The target is a rhodanese-related sulfurtransferase from Paenibacillus.

Target sequence: MFFAYMIAAMLLVYAYRRWVPIHGLKLMKCSELTQAKKDHPNLKVLDVRDVSEYTACHLKESVNISLGRLPFVWDKELSTEDEVIIVTPNRSEGLLAARKLKKVGFKSLFYLTDDCHSCTSSR

Starting nanobody, numbered sequentially rather than by an antibody scheme: EVQLVESGGGLVQAGGSLRLFCAASGFTFRDFNVAWLRQAPGKRREWVALILTDGDTEYADSVKDRFTISRDNAKNTVSLQMNSLKPEDTAIYFCARSSDFQPPLWGQGTQVTVSS

Predicted complex (target, then binder):
Amino acid sequence: MFFAYMIAAMLLVYAYRRWVPIHGLKLMKCSELTQAKKDHPNLKVLDVRDVSEYTACHLKESVNISLGRLPFVWDKELSTEDEVIIVTPNRSEGLLAARKLKKVGFKSLFYLTDDCHSCTSSR
Amino acid sequence: EVQLVESGGGLVQAGGSLRLFCAASGFTFRDFNVAWLRQAPGKRREWVALILTDGDTEYADSVKDRFTISRDNAKNTVSLQMNSLKPEDTAIYFCARSSDFQPPLWGQGTQVTVSS
């Protein structure tokens, strides 16, 4: 019974981290992207999909660092002073990426909530 | 104590092969993503290969089709099979593990030298 509580608590924490946005994460739609680039001069667009998905189709001028690589290599492409828009159709991956970046000191994070279907609309 | 130890490095002729191993103590690799990175003299450390907890793999373009990362949870090790080695692959190779919000834990590294 005591161990069942511990397992249930771990499952709840796991679910919470995959579905609930972190405090301070700003949600954004594709229609707002052009204005956001004007309003945020240090803006970086981060695509957290794997390399094959990124190579096939991605937003122009975006940086690809897969979610698994992110903790190992984020500082090659990003600085904690950057404002970062996280792009992925997978919401749980997007929220996990935001948590990873906030933990290392990023202060201005955005997640695109809709799918920029992107290759015909990208620059 | 929690640590990673790389082994299997050495001197090899171009075109040859080496297999690197990363052994964990104090934790179980099953619960962590594991990466191999390398650092050549005078250069920044660069990512080489990644294996996720579910077994999915990802490779840098410079080593794709030549290197294979694999995991053995029963032995608590991760390995990097390196084939068709080139002088450009000469570097100190490090393994590292990470989870959701734990920072990477790095090994001490093992030297790989590829002679022409």

All structures and binding outcomes here are computed predictions, not measurements.

The starting design is the first running best. Its Leu50, in CDR2, lies against target Gly68, Arg69 and Phe72, while its Phe101, in CDR3, meets target Arg17 and makes a backbone hydrogen bond to target Lys103. What do p.Leu50Pro and p.Phe101Leu do together?

Prediction: The modelled interface deteriorates sharply, and the mutant is dropped. It cannot be placed reliably on the target. Shrinking both side chains may remove too much support, but their effects cannot be separated.

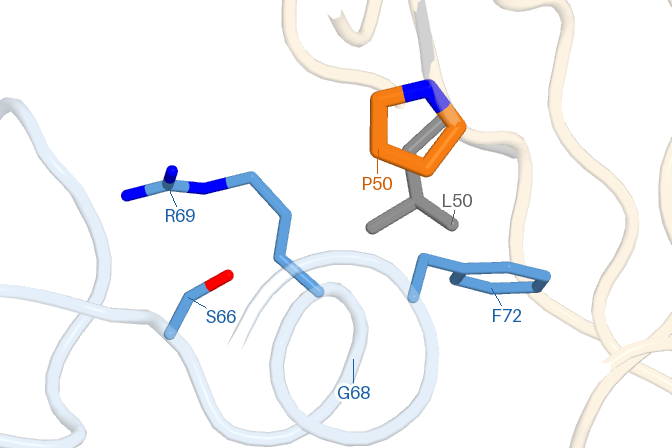
Close-up of p.Leu50Pro near target Gly68, Arg69 and Phe72, laid onto the earlier pose, with the old side chain gray, the new one orange and target residues blue. These views use one predicted model apiece and draw its polar contacts as dashes; the discussion ignores those that don't recur across predictions.

Binder Arg30, in CDR1, has no lasting contact, while Ser98 and Pro104, in CDR3, rest on target Pro71 and Phe72. How does p.Phe101Leu fare with p.Arg30Ser, p.Ser98Ile and p.Pro104Val?

Prediction: The ranking is essentially unchanged, so the starting design stays. The pose shifts: binder Leu101 reaches target Leu67, Pro71 and Leu96, Ile98 keeps only target Phe72, and Val104 disengages. Binder Glu58 trades its hydrogen bond to target Ser66 for a salt bridge to target Lys76. Gains and losses apparently cancel.

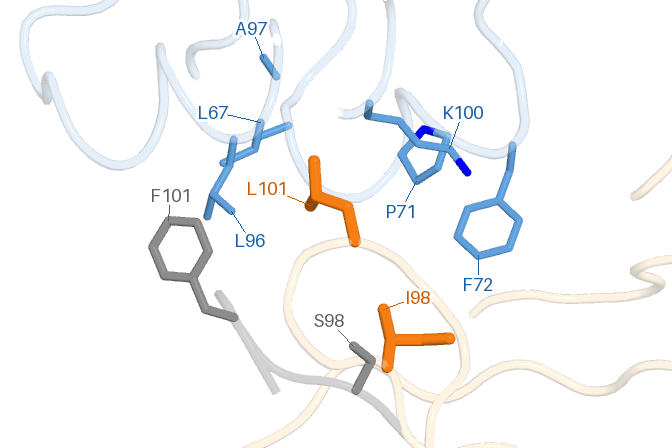
Close-up of p.Phe101Leu and p.Ser98Ile near target Leu67, Pro71, Phe72 and Leu96, with the old binder laid onto the new pose.

Binder Asp56, in CDR2, has no regular partner, and Ser99, in CDR3, grazes target Lys100. What if p.Asp56Arg and p.Ser99Asn accompany p.Phe101Leu and p.Pro104Val?

Prediction: Binding is predicted to strengthen, and all four mutations enter the running best. Each new residue keeps its predecessor's contacts, with Arg56 still unengaged, so the contacts do not explain the gain.

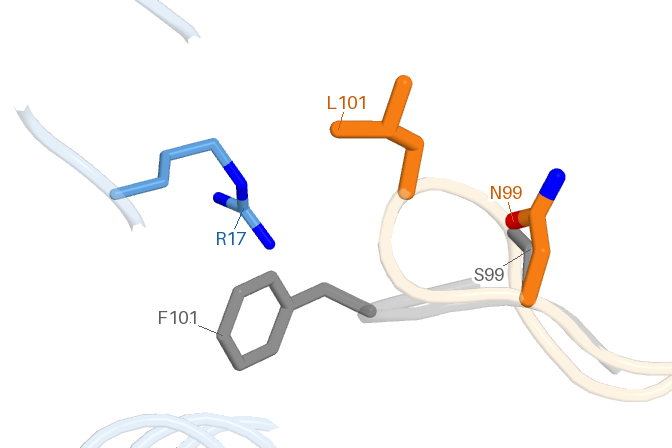
Close-up of p.Phe101Leu and p.Ser99Asn with target Arg17, the old binder laid onto the new pose.

Binder Leu50 and Ser98 both touch target Phe72, with Ser98 also against target Pro71. What follows from p.Leu50Tyr and p.Ser98Asp?

Prediction: A large predicted loss leaves the running best in place. No dependable pose emerges. Tyrosine may crowd the site, and aspartate may be costly to bury against nonpolar rings.

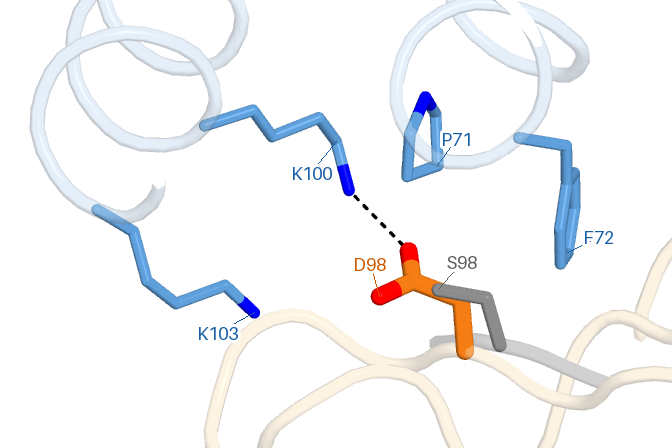
Close-up of p.Ser98Asp near target Pro71 and Phe72.

Next to binder Ser98, Arg97 only brushes target Phe72. How do the conservative mutations p.Arg97Lys and p.Ser98Thr compare?

Prediction: The mutant ranks far worse and is set aside. Its placement is uncertain. Arginine may help shape CDR3 in a way lysine cannot, though the added branch at 98 could also matter.

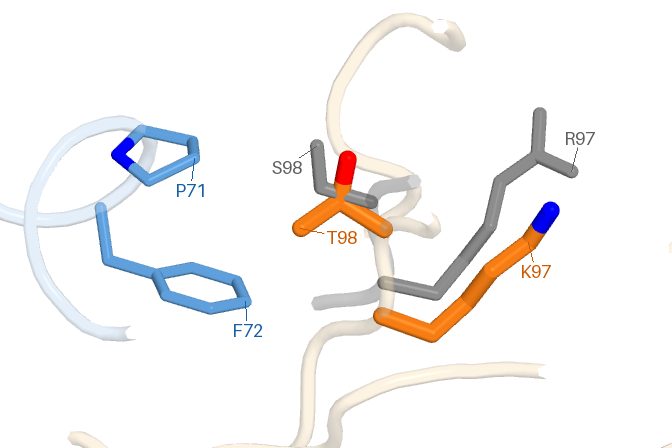
Close-up of p.Ser98Thr and p.Arg97Lys near target Pro71 and Phe72.

In CDR2, binder Leu50 covers target Gly68, Arg69 and Phe72, and Leu52 skims target Gly68. What comes of p.Leu50Tyr with p.Leu52Ile?

Prediction: The pair is expected to hurt badly and is not kept. The model again finds no convincing arrangement. Tyr50 has now appeared in two large losses, suggesting too little room for its ring, although it never comes alone.

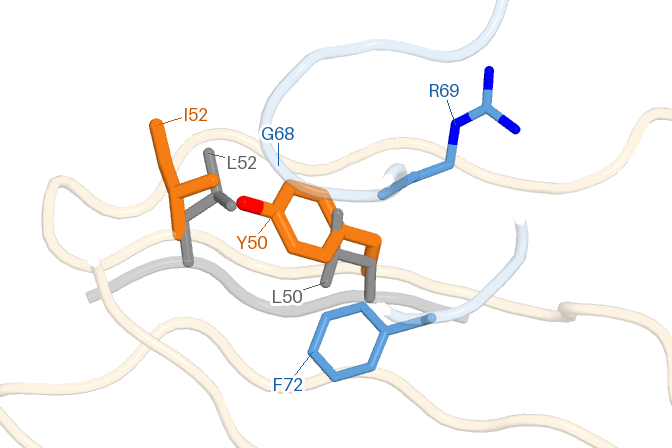
Close-up of p.Leu50Tyr and p.Leu52Ile near target Gly68, Arg69 and Phe72.

Binder Asn33, in CDR1, lightly touches target Gly68 and Phe72, and Ser98 sits on target Pro71 and Phe72. What happens with p.Asn33Gln and p.Ser98Asn?

Prediction: Binding is predicted to weaken, so the running best stands. Gln33 settles against target Gly68, and Asn98 keeps serine's partners. These larger polar groups may shed water without finding hydrogen bonds in return.

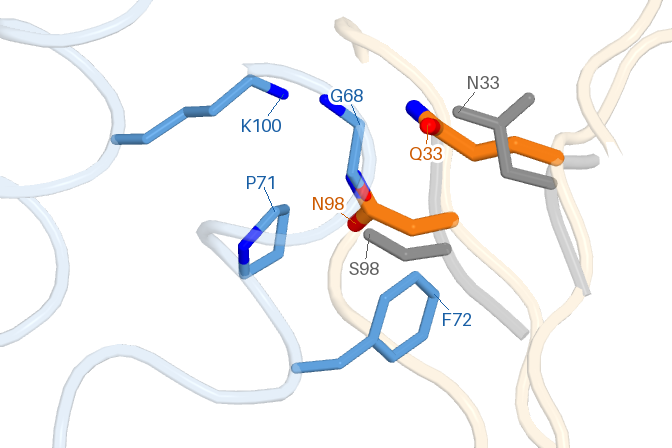
Close-up of p.Ser98Asn and p.Asn33Gln near target Gly68, Pro71 and Phe72.

Binder Ala96, at the base of CDR3, contacts target Phe72. How does p.Ala96Pro perform with p.Asn33Tyr, at the light contact with target Gly68 and Phe72?

Prediction: This mutant ranks worse and is discarded. Tyr33 lies on target Gly68 and Pro96 retains target Phe72. Binder Glu58 comes up against target Asp50, but binder Leu50 loses target Phe72. Added bulk may disturb the fit around that ring.

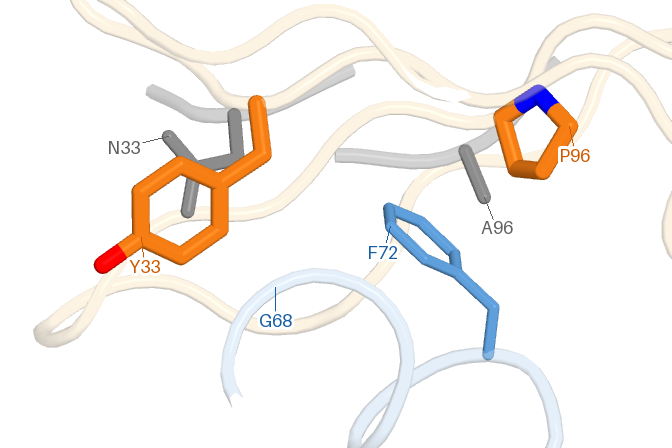
Close-up of p.Asn33Tyr and p.Ala96Pro near target Gly68 and Phe72.

Binder Glu58, in CDR2, hydrogen-bonds to target Ser66 and forms a salt bridge with target Arg69. Binder Ala96 and Arg97 border target Phe72, and binder Leu101 meets target Arg17 and Lys103. What is the effect of p.Glu58Asp, p.Ala96Ile, p.Arg97Leu and p.Leu101Tyr?

Prediction: The modelled interface deteriorates greatly, and none is retained. With no trustworthy pose, the cause is open. One possibility is that the shorter aspartate cannot reach both of glutamate's partners.

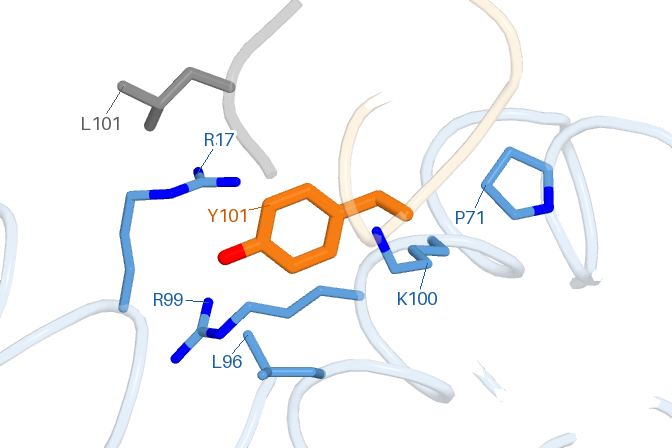
Close-up of p.Leu101Tyr near target Arg17, Pro71 and Leu96, laid onto the earlier pose.

Binder Asp54, in CDR2, makes no persistent contact, while Ser98 presses on target Pro71 and Phe72. Where do p.Asp54Ser and p.Ser98Gly lead?

Prediction: They give a large predicted gain, and both join the running best. Gly98 only grazes the two rings, and binder Leu50 loses target Arg69. However, binder Asn99 gains a backbone hydrogen bond to target Lys100, Asp100 gains a salt bridge to target Lys103, and Glu58 meets target Asp50. Glycine plausibly lets CDR3 settle differently, though Ser54 may contribute.

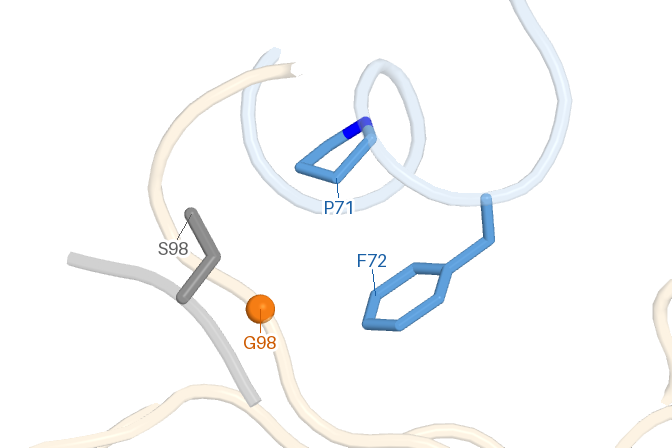
Close-up of p.Ser98Gly near target Pro71 and Phe72.

Binder Leu50 now rests on target Gly68, Glu58 still holds target Ser66 and Arg69, Gly98 skims target Pro71 and Phe72, and Gln102 lies against target Val104. What about p.Leu50Val, p.Glu58Gln, p.Gly98Arg and p.Gln102Gly?

Prediction: Binding is predicted to weaken substantially, so the set is rejected. The pose is unresolved. Glutamine cannot form the salt bridge, and arginine may obstruct the loop arrangement that glycine allows.

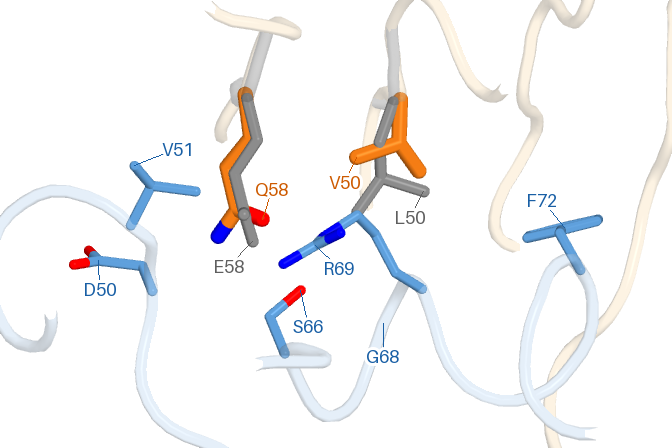
Close-up of p.Glu58Gln and p.Leu50Val near target Ser66, Gly68 and Arg69, laid onto the earlier pose.

Binder Asn33, Ala96 and Arg97 all border target Phe72, and Glu58 pairs with target Arg69. How do p.Asn33Ala, p.Glu58Gln, p.Ala96Asn and p.Arg97Tyr turn out?

Prediction: The mutant ranks far below the running best, which stays. No binding geometry is well supported. Loss of the charge at 58 is again a suspect, as is disruption around target Phe72.

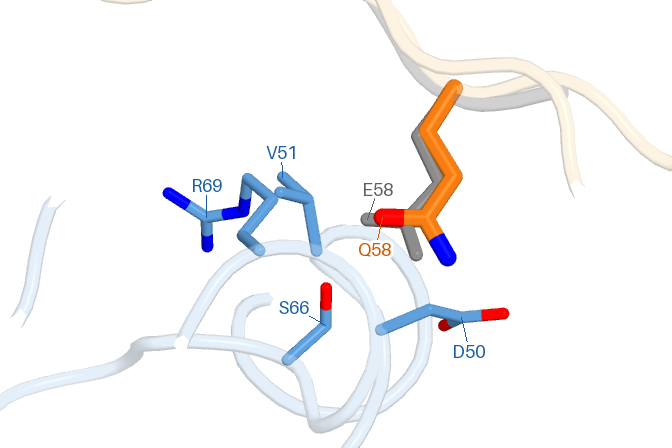
Close-up of p.Glu58Gln near target Asp50, Val51, Ser66 and Arg69, laid onto the earlier pose.

Binder Asn33 brushes target Gly68 and Phe72, and Gln102 contacts target Val104. What do p.Asn33Ser and p.Gln102Leu bring?

Prediction: They bring a large predicted loss, and neither is kept. Ser33 just reaches target Phe72, and Leu102 leaves the interface despite being more hydrophobic. Binder Leu50 regains target Arg69, but framework Leu37 loses target Phe72 and Asn99 loses its bond to target Lys100. The damage appears to spread beyond the mutated sites.

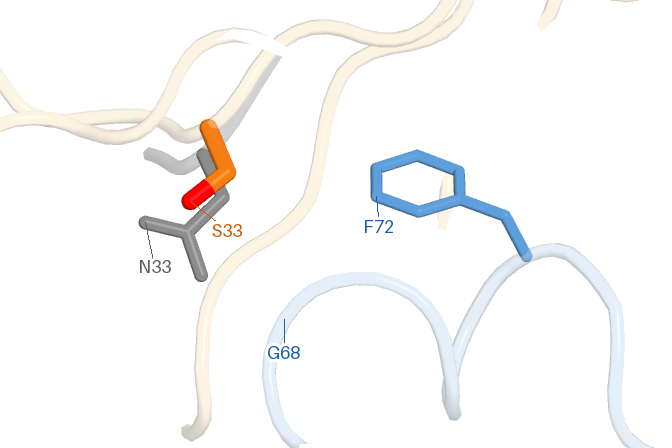
Close-up of p.Asn33Ser near target Gly68 and Phe72.

Binder Asp100 forms salt bridges with target Lys100 and Lys103. Binder Leu101 now nestles among target Leu70, Trp74, Lys100, Leu101 and Val104, with a backbone hydrogen bond to Trp74. Binder Arg97 grazes target Phe72, and binder Val104 covers that ring and target Pro71. What results from p.Arg97Leu, p.Asp100Tyr, p.Leu101Val and p.Val104Ala?

Prediction: These are expected to hurt severely and are abandoned. The model cannot seat the mutant with confidence. Removing the acid while shortening two hydrophobic side chains probably undermines the grip of CDR3.

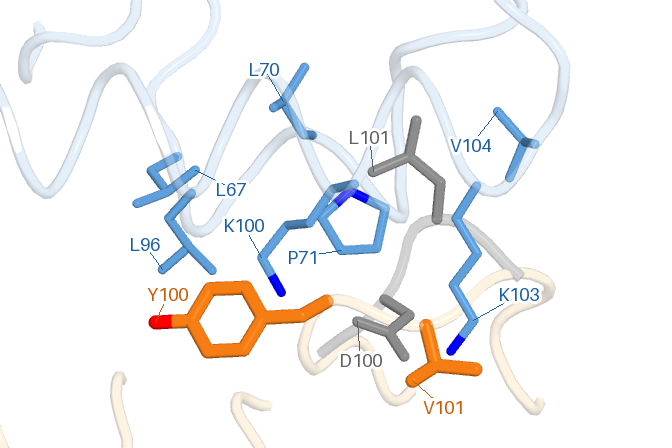
Close-up of p.Leu101Val and p.Asp100Tyr near target Leu70, Lys100, Lys103 and Val104, laid onto the earlier pose.

Binder Ala96 touches target Phe72, and Asp100 pairs with target Lys100 and Lys103. What is the outcome of p.Ala96Leu with p.Asp100Glu?

Prediction: The modelled interface deteriorates markedly, leaving the running best unchanged. No reliable pose is found. Because the charge is preserved, size is the likelier problem, through crowding at 96, misplaced reach at 100, or both.

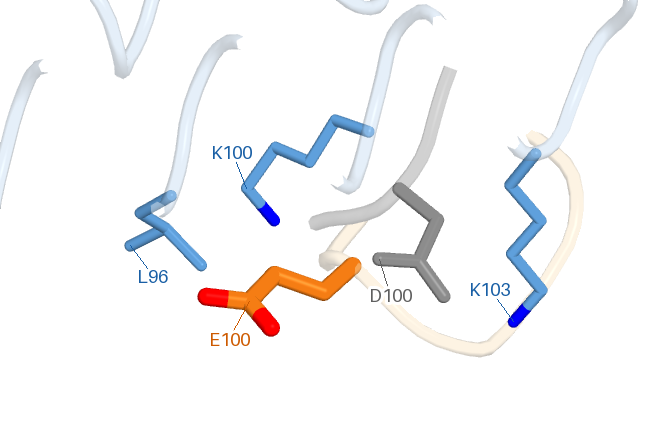
Close-up of p.Asp100Glu near target Lys100 and Lys103, laid onto the earlier pose.

Binder Phe29, in CDR1, has no stable contact, and Leu50 rests on target Gly68. How does p.Phe29Leu combine with p.Leu50Pro?

Prediction: The modelled interface improves, and both mutations pass into the running best. Leu29 stays unengaged, while Pro50 contacts target Gly68 and Arg69. Binder Leu52 closes on target Gly68, and Glu58 sits against target Arg69, though near the like charge of target Asp50. Compact proline may let CDR2 fit more snugly. It was also part of the first mutant's large loss, so any benefit seems to depend on the surrounding sequence.

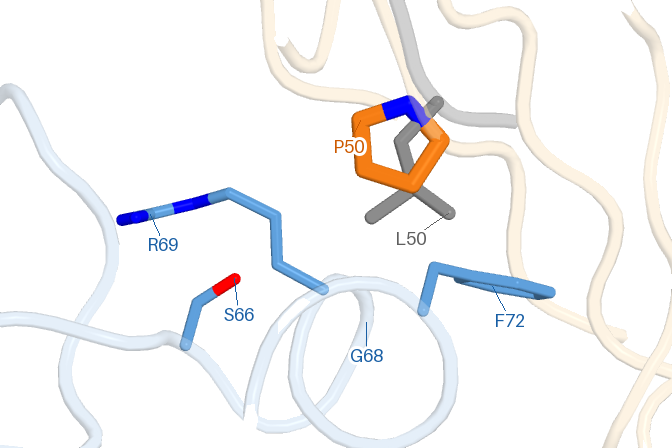
Close-up of p.Leu50Pro near target Ser66, Gly68, Arg69 and Phe72.

Binder Ala35 (CDR1), Arg97 and Val104 surround target Phe72, and Tyr59 (CDR2) skims target Val51. What do p.Ala35Trp, p.Tyr59Val, p.Arg97Trp and p.Val104Phe do?

Prediction: The mutant ranks far worse and goes no further. Its position on the target is undetermined. The added aromatic rings probably fill the space that target Phe72 needs.

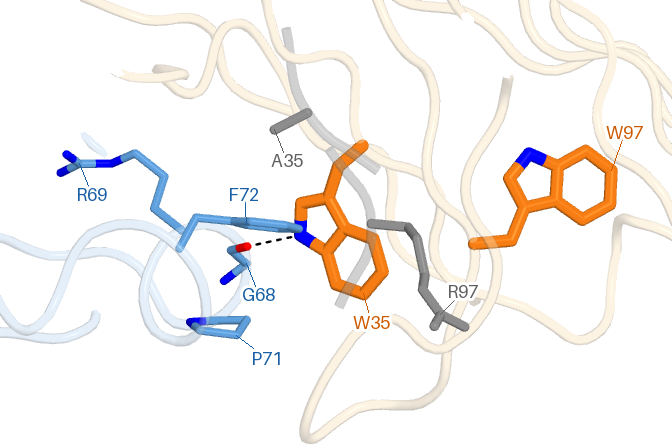
Close-up of p.Ala35Trp and p.Arg97Trp near target Gly68, Arg69, Pro71 and Phe72.

Binder Pro50 meets target Gly68 and Arg69, Tyr59 grazes target Val51, Asp100 engages target Lys100 and Lys103, and Leu101 sits by target Leu70, Pro71 and Trp74. How do p.Pro50Val, p.Tyr59Phe, p.Asp100Pro and p.Leu101Thr fare?

Prediction: Binding is predicted to weaken sharply, and the running best holds. The modelled pose is unreliable. Proline at 100 forfeits the salt bridges, and the short, polar threonine likely suits the hydrophobic patch poorly.

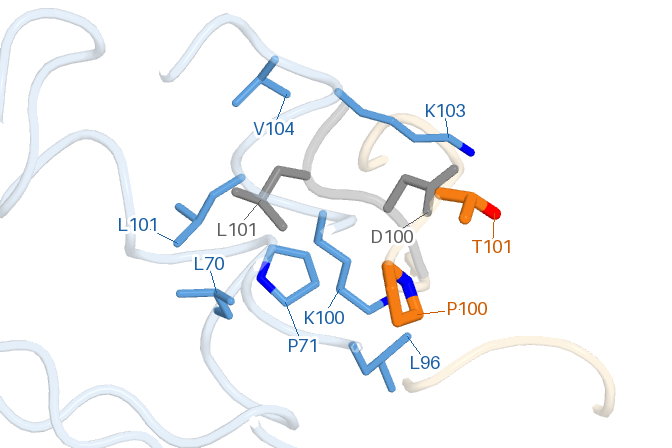
Close-up of p.Leu101Thr and p.Asp100Pro near target Leu70, Pro71, Lys100 and Lys103, laid onto the earlier pose.

Binder Tyr59 lightly contacts target Val51, Arg97 and Val104 adjoin target Phe72, and Asp100 pairs with target Lys100 and Lys103. What follows from p.Tyr59Arg, p.Arg97Val, p.Asp100Met and p.Val104Ile?

Prediction: The predicted loss is large, and none is adopted. No credible pose appears. Methionine cannot balance the lysines' charge, and every mutant replacing Arg97 has ranked far worse, though always with other mutations present.

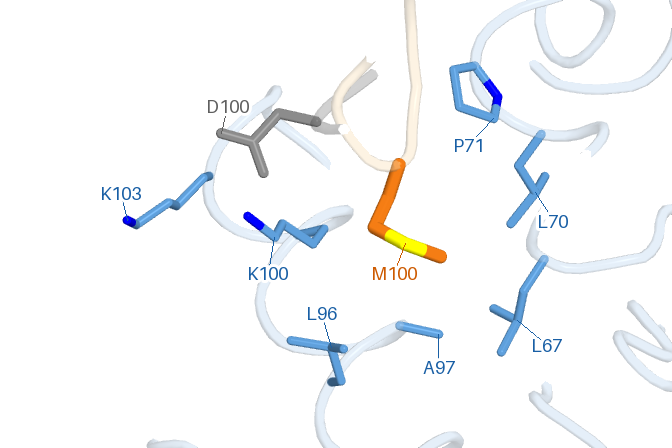
Close-up of p.Asp100Met near target Lys100 and Lys103.

The best design overall carries p.Phe29Leu, p.Leu50Pro, p.Asp54Ser, p.Asp56Arg, p.Ser98Gly, p.Ser99Asn, p.Phe101Leu and p.Pro104Val. It ranks far better than the start, and its interface is predicted with confidence.

Final sequence: EVQLVESGGGLVQAGGSLRLFCAASGFTLRDFNVAWLRQAPGKRREWVAPILTSGRTEYADSVKDRFTISRDNAKNTVSLQMNSLKPEDTAIYFCARGNDLQPVLWGQGTQVTVSS

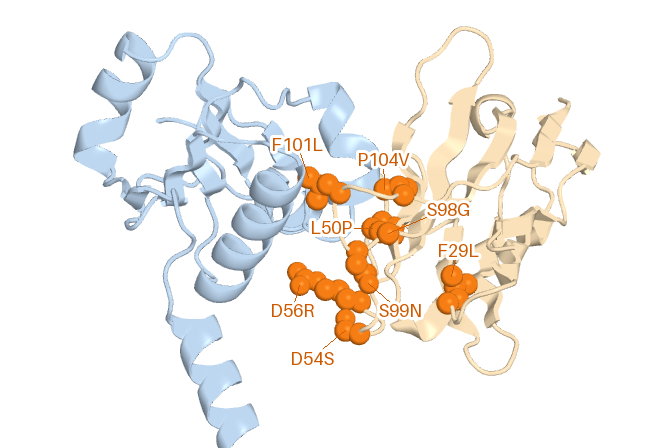
The whole final complex, with the target pale blue, the binder pale orange and the side chains that differ from the start as orange spheres.

The predictions favor a binder that cradles target Phe72 with small Ala35 and Ala96, hydrophobic Leu37 and Val104, and framework Trp106. In CDR3 they favor glycine at 98, a backbone hydrogen bond from Asn99 to target Lys100, aspartate at 100 facing target Lys100 and Lys103, and leucine at 101 in the patch around target Leu70 and Trp74. Binder Gln102 adds contact with target Val104.

On the other side of the site, they favor Pro50 and Leu52 against target Gly68 in this sequence background, with framework Trp47 on target Val51 and Arg69. Binder Glu58 supplies the charge and reach for target Arg69 and Ser66. Binder Arg56, initially unengaged, forms salt bridges with target Asp50, Glu53 and Glu93 in the final model.

The predictions disfavor added bulk around target Phe72, tyrosine or valine at binder position 50, and replacement of binder Glu58, Asp100 or Leu101. They also argue for keeping binder Asn33 and Arg97 despite their faint contacts. Since every mutant combines several mutations, each of these preferences remains an inference.